Substitutions in a minibinder against a YqgE/AlgH family protein

The starting design is a 63-residue minibinder that rests two helices against its target, a YqgE/AlgH family protein from Alphaproteobacteria. All structures and binding outcomes here are computed, not measured.

Target sequence: MRFLFLFLILFFSFQQNALSESIFTELLVAKPSMQDPRFKETVIVMLYHNQEEGAAGLVINKPIDTLSIRELFNSSSLSPPEKIVEKEITVYWGGPVDPQHIFFIHSSDYKSSDFISSNNDFTITREPKVLFDIAKNKGPKEYIILLGIAVWESGQLDSEMMRGDWDKKLNNYTPLFDNGKEMWSHLISSRDI

Starting binder: MSASSRFYELIVELIRLILLMQAAKDSDDEDSDDLEELEEKYEEFAEEGQEAFDDYDEELAER

This is the structural model for those sequences.
Amino acid sequence: MRFLFLFLILFFSFQQNALSESIFTELLVAKPSMQDPRFKETVIVMLYHNQEEGAAGLVINKPIDTLSIRELFNSSSLSPPEKIVEKEITVYWGGPVDPQHIFFIHSSDYKSSDFISSNNDFTITREPKVLFDIAKNKGPKEYIILLGIAVWESGQLDSEMMRGDWDKKLNNYTPLFDNGKEMWSHLISSRDI
Amino acid sequence: MSASSRFYELIVELIRLILLMQAAKDSDDEDSDDLEELEEKYEEFAEEGQEAFDDYDEELAER
């Protein structure tokens, strides 16, 4: 076991129903004083933050890799979908927990039937059909593909905020789909909640 | 091979398996055997992916 981190983190089970009450209109923005190198200059879309369950959120501005959709099918023994686009997708590091679980944040022009949270501007879902529809040029206009999630035990995020690790911002008109190049610097200079 | 390179390879394969499983589900052909094989491969990569992800996470922590 590398660094003994795993045994402490997973007290929270991700539940479909519990997340419908969370507002992901709040962003968590790493302050310059952030000590954890993994979270330096990160922006997190919050799913929930309460005393009973703790907190969860998705890092949205840390790209891992950019993949060609056509090349993903080229080495397959299966026939590709009838029409796939010549398009690249970027996969993001969503957080240190559950790296095999994929998340999508997408614009509301696309409708996911099964979602974690949704508002007028965007939707958060784990529905893999979004990825397939992107490959067929039938996907959302804007999207973020994420692997992993950040999870805090009860009281943990509050302690991190008290020691100065994070600012909380309202996600009013922040362009979440901007690849995050200047997102952090813009948000850290904006007014706090 | 660095931890980042190994993690990137596993990400590519995981995304590819997700796309192929969805393609198999959308097919009207007798692709149920193909879907089952893909699901098994997905579970294998999901189990192995934790180590690669932990290695990548450690690499990020060192930067």

Helix 1 lays I11, I15, I18, L19 and L20 along a hydrophobic stretch of the target that includes I64, L67, F73, L131 and L147. Helix 2 follows the target's loop from P96 to Q100, and its D57 forms a salt bridge with target R38. Substitutions always refer to the binder.

1. Q: Is the Y8F, F53E variant expected to bind less well than the starting design?

A: Yes, weaker binding is predicted, with no reliable pose. In helix 1, Y8 lies against target I64; in helix 2, F53 covers target W93, G95, P96 and P99. A charge may be costly on that largely nonpolar patch, but the lost Y8 hydroxyl could also matter.

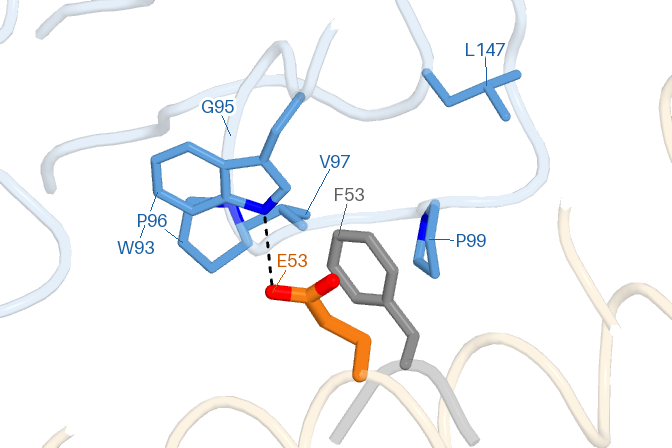
F53E beside target W93, P96 and P99, with the old side chain gray, the new one orange and target residues blue. In every panel, a dashed line is a polar contact in that particular model; some don't hold up in repeat predictions, and the text doesn't count them.

2. Q: Is the R16F, D55N variant predicted to be a stronger or a weaker binder than the starting design?

A: A weaker one, and it cannot be placed with confidence. R16 in helix 1 rests on target L72, while D55 in helix 2 makes no lasting contact. Suspicion therefore falls on the rigid ring replacing a flexible, polar side chain.

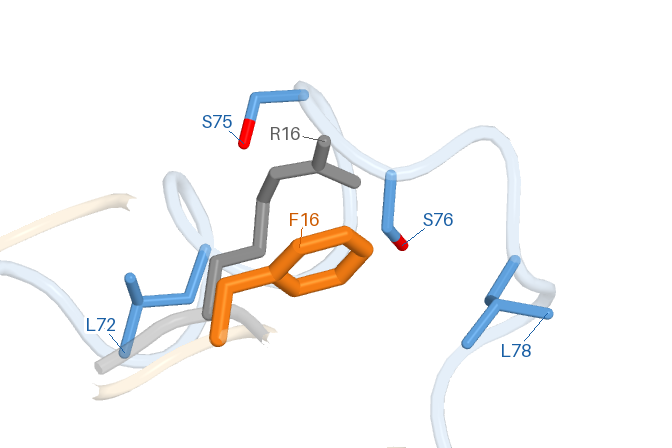
R16F near target L72, S75 and L78.

3. Q: Is the L20A, F53Q variant predicted to bind more tightly than the starting design?

A: Yes, much tighter binding is predicted. In helix 1, L20 touches target F73 and L78, whereas the smaller A20 meets S77 and L78. Q53 gives up some of the ring's packing, but stays on target P96 and hydrogen-bonds to W93.

The binder shifts: its R16 gains hydrogen bonds to the backbone of target E71 and N74, while its I15 and I18 leave target L131. Reduced bulk may allow this reseating, though neither substitution can be credited alone. Both carry forward.

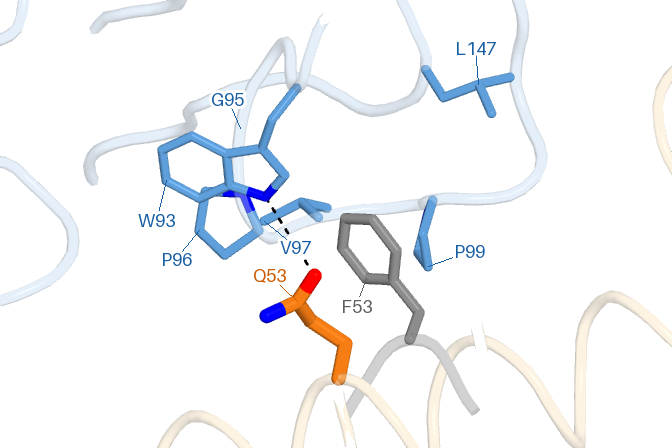
F53Q beside target W93, P96 and P99.

4. Q: How does I15F with A46S alter recognition of the target, relative to the best design so far?

A: Predicted recognition worsens sharply, and no dependable pose emerges. I15, midway along helix 1, now packs against target L72, and A46 in helix 2 touches target Q100. Both replacements are larger, so either might crowd the interface.

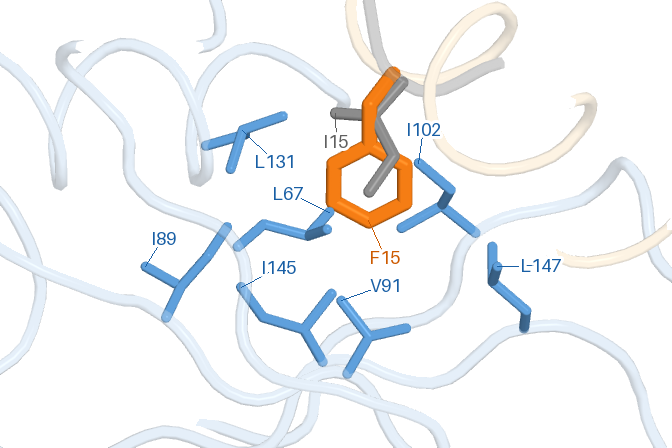
I15F among target L67, V91, L131 and L147.

5. Q: Is weaker binding predicted for the I15V, Q50A variant than for the best design so far?

A: Yes, far weaker binding is predicted, with no settled pose. Valine shortens the side chain that meets target L72, and alanine removes a helix 2 amide that only grazes target P96 to P99. With both a larger and a smaller residue faring poorly, position 15 may need a close fit, although each came with another change.

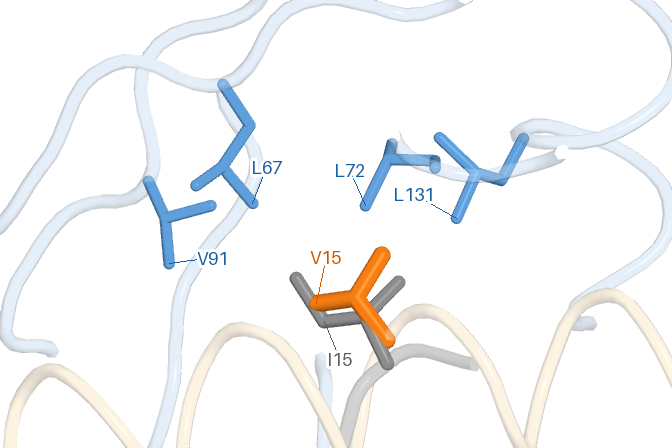
I15V near target L67, L72 and V91.

6. Q: Which better describes the I11R, A46G variant, a stronger or a weaker predicted binder than the best design so far?

A: A stronger one. Like I11, R11 packs on target I64 and L147, but it adds a salt bridge to D65. Arginine plausibly suits this spot because its hydrocarbon stem covers nonpolar residues while its tip reaches an acid.

G46 only brushes target Q100, where alanine packs. Binder Y8 gains a hydrogen bond to target E71, while binder V12 leaves target L67 and binder R16 loses a bond to the target L72 backbone. Both substitutions are kept, their separate contributions unknown.

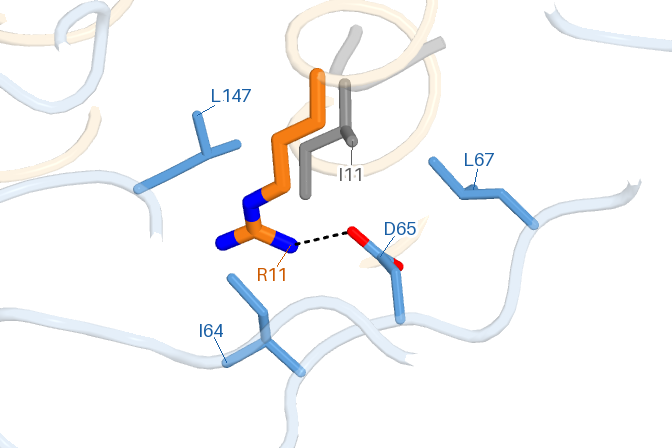
I11R beside target I64, D65 and L147.

7. Q: Is the I15L, I18F variant expected to hold the target more tightly than the best design so far?

A: No, predicted binding is far weaker and the pose is uncertain. In helix 1, I15 meets target L72, and I18 meets target I102 and P128. Leucine changes the branching and phenylalanine adds bulk, so shape may matter here more than hydrophobicity alone.

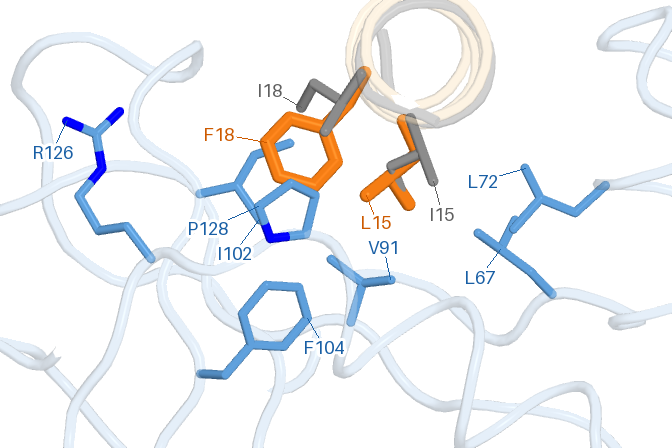
I15L and I18F near target L72, I102 and P128.

8. Q: What does L19W with A20I do to recognition, compared with the best design so far?

A: It is predicted to worsen greatly, leaving no credible pose. L19 nestles among target F73, L78, L131 and F132, and A20 lies against target S77 and L78. Enlarging both probably overfills this part of the interface.

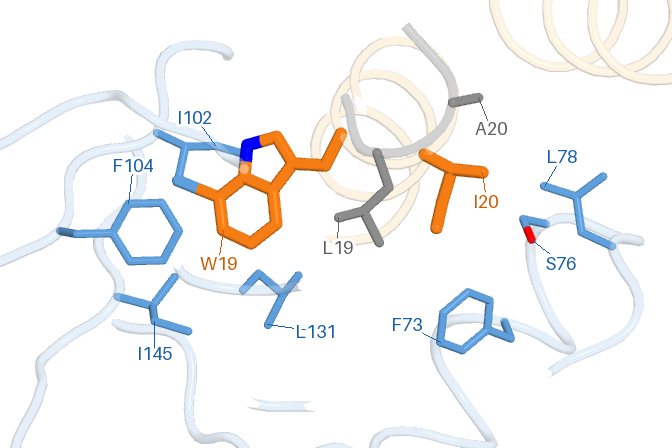
L19W and A20I near target F73, L78 and L131.

9. Q: Is the R16V, L38P variant predicted to bind less well than the best design so far?

A: Yes, much weaker binding is expected, and no pose is trustworthy. R16 hydrogen-bonds to the backbone of target E71 and N74 and packs on L72 and S75; valine's side chain cannot make those bonds. Binder L38 scarcely reaches target S77, but proline there could disrupt helix 2.

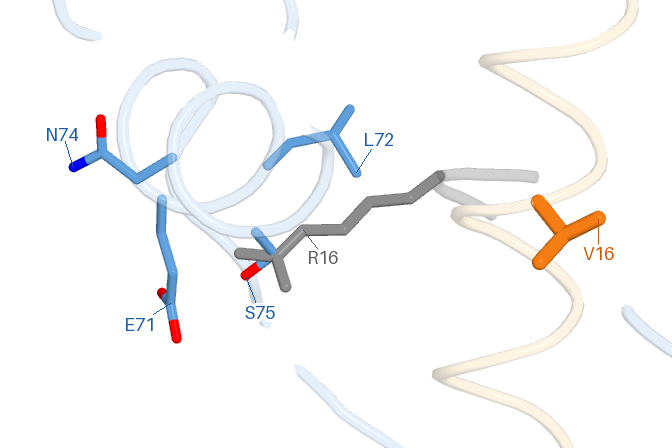
R16V beside target E71, L72, N74 and S75.

10. Q: Is the L14I, R16Q variant expected to be a stronger or a weaker binder than the best design so far?

A: It is predicted to be stronger. I14 packs on target Q100 as leucine does. Q16 keeps arginine's backbone hydrogen bonds to target E71 and N74 and its packing on L72 and S75, suggesting that this position needs a hydrogen-bond donor rather than a charge.

Binder Y8 adds packing on target E71, and binder I15 on target L147. The contacts do not reveal which substitution helps, and both carry forward.

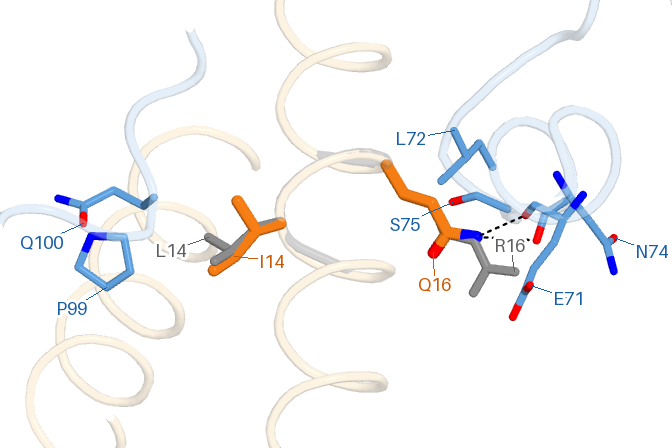
R16Q and L14I near target E71, N74 and Q100.

11. Q: As modelled, does the Y42N, F45L variant bind more tightly than the best design so far?

A: No, modelled binding is far weaker. In helix 2, Y42 packs on target Q100 and hydrogen-bonds to its backbone, while the shorter N42 hardly reaches it. Position 45 makes no steady target contact with either side chain.

Binder Y8 also loses target L67 and E71, moving onto I64. Small packing gains by binder I14 and I15 apparently do not compensate.

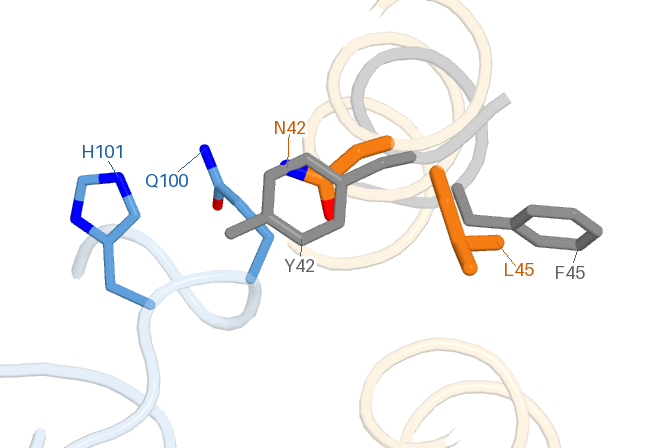
Y42N and F45L near target Q100 and H101.

12. Q: How does Q22D with Q50T change recognition, relative to the best design so far?

A: Predicted recognition is much poorer, with no reliable pose. Q22 in helix 1 lies on target P128 and F132. Q50 by now hydrogen-bonds to the backbone of target P96 and D98 and packs on P99. Threonine may be too short for those bonds, and aspartate brings a charge to a nonpolar surface.

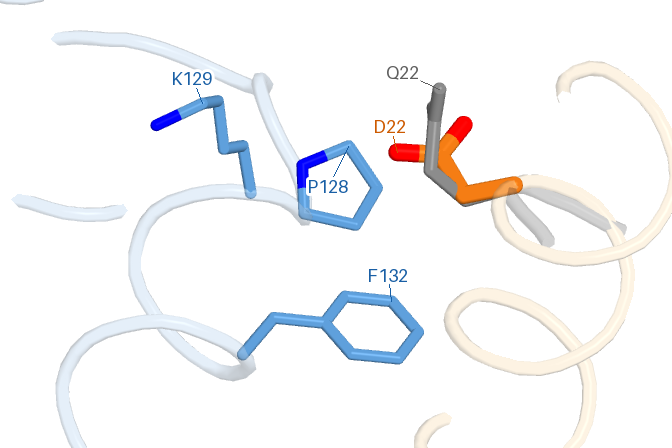
Q22D, laid onto the earlier design's pose, near target P128, K129 and F132.

13. Q: Is the Y42N, Q50T variant expected to bind less well than the best design so far?

A: Yes, far weaker binding is predicted, and placement is uncertain. Y42 and Q50 both hydrogen-bond to the backbone of the target's P96 to Q100 loop. Their replacements are polar too, but probably lack the reach.

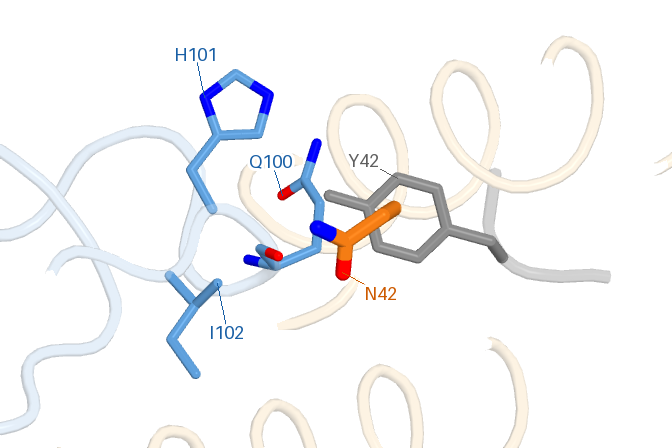
Y42N, laid onto the earlier design's pose, near target Q100, H101 and I102.

14. Q: Is the Q22D, D28G variant predicted to be stronger or weaker than the best design so far?

A: Neither; predicted binding is about the same, and the substitutions are not kept. D22 packs on target P128 and F132 as glutamine does, and loop position 28 has no steady contact before or after. This points to Q50T as the likelier problem in variant 12.

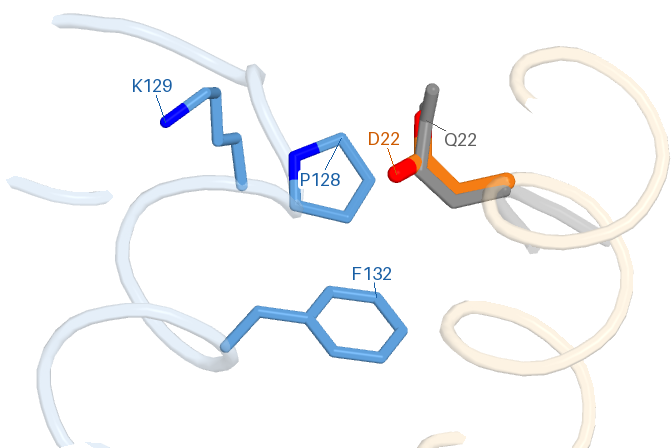
Q22D beside target P128, K129 and F132.

15. Q: Is the Y8F, Y42N variant computed to bind more tightly than the best design so far?

A: No, predicted binding is much weaker, without a dependable pose. Y8 packs on target L67 and E71 and hydrogen-bonds to E71, which phenylalanine's side chain cannot do. Y42N again shortens the side chain that reaches target Q100. Every variant carrying it fares much worse, though it is never tested alone.

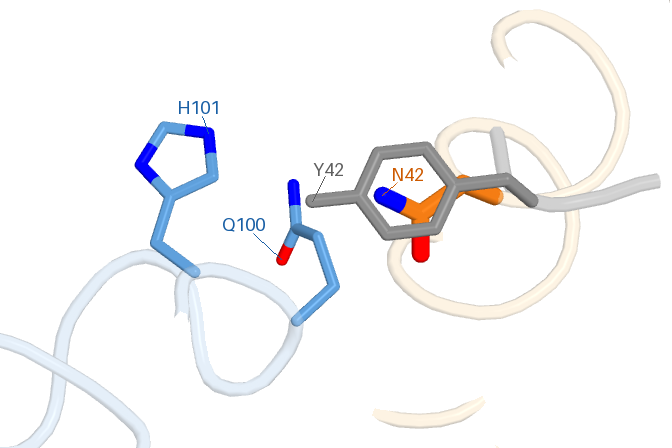
Y42N, laid onto the earlier design's pose, near target Q100 and H101.

The best design overall is variant 10, carrying I11R, L14I, R16Q, L20A, A46G and F53Q. It has a confidently modelled interface and is predicted to bind far better than the starting design.

Final binder: MSASSRFYELRVEIIQLILAMQAAKDSDDEDSDDLEELEEKYEEFGEEGQEAQDDYDEELAER

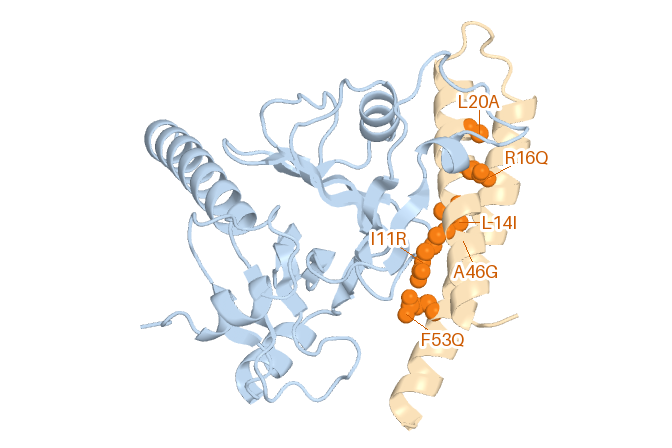
The final complex, with the target pale blue, the binder pale orange and side chains that differ from the start as orange spheres.

The predictions favor a closely fitted aliphatic core on helix 1: I15 against target L72 and L147, I18 against target I102 and P128, and L19 in the cluster around target F73. Around it they favor a small residue at binder position 20, tyrosine at 8 for target E71, arginine at 11 for target D65, and glutamine at 16 for the backbone of target E71 and N74.

On helix 2 they favor long polar side chains, with Y42 and Q50 reaching the target's loop backbone and Q53 bonding to target W93, while D57 keeps its salt bridge to target R38. Binder positions 22 and 28 appear more forgiving. Since all substitutions come in pairs, these preferences are inferences, but the predictions argue against enlarging or reshaping the core, putting a nonpolar residue at 16, placing proline within helix 2, or shortening the side chains at 42 and 50.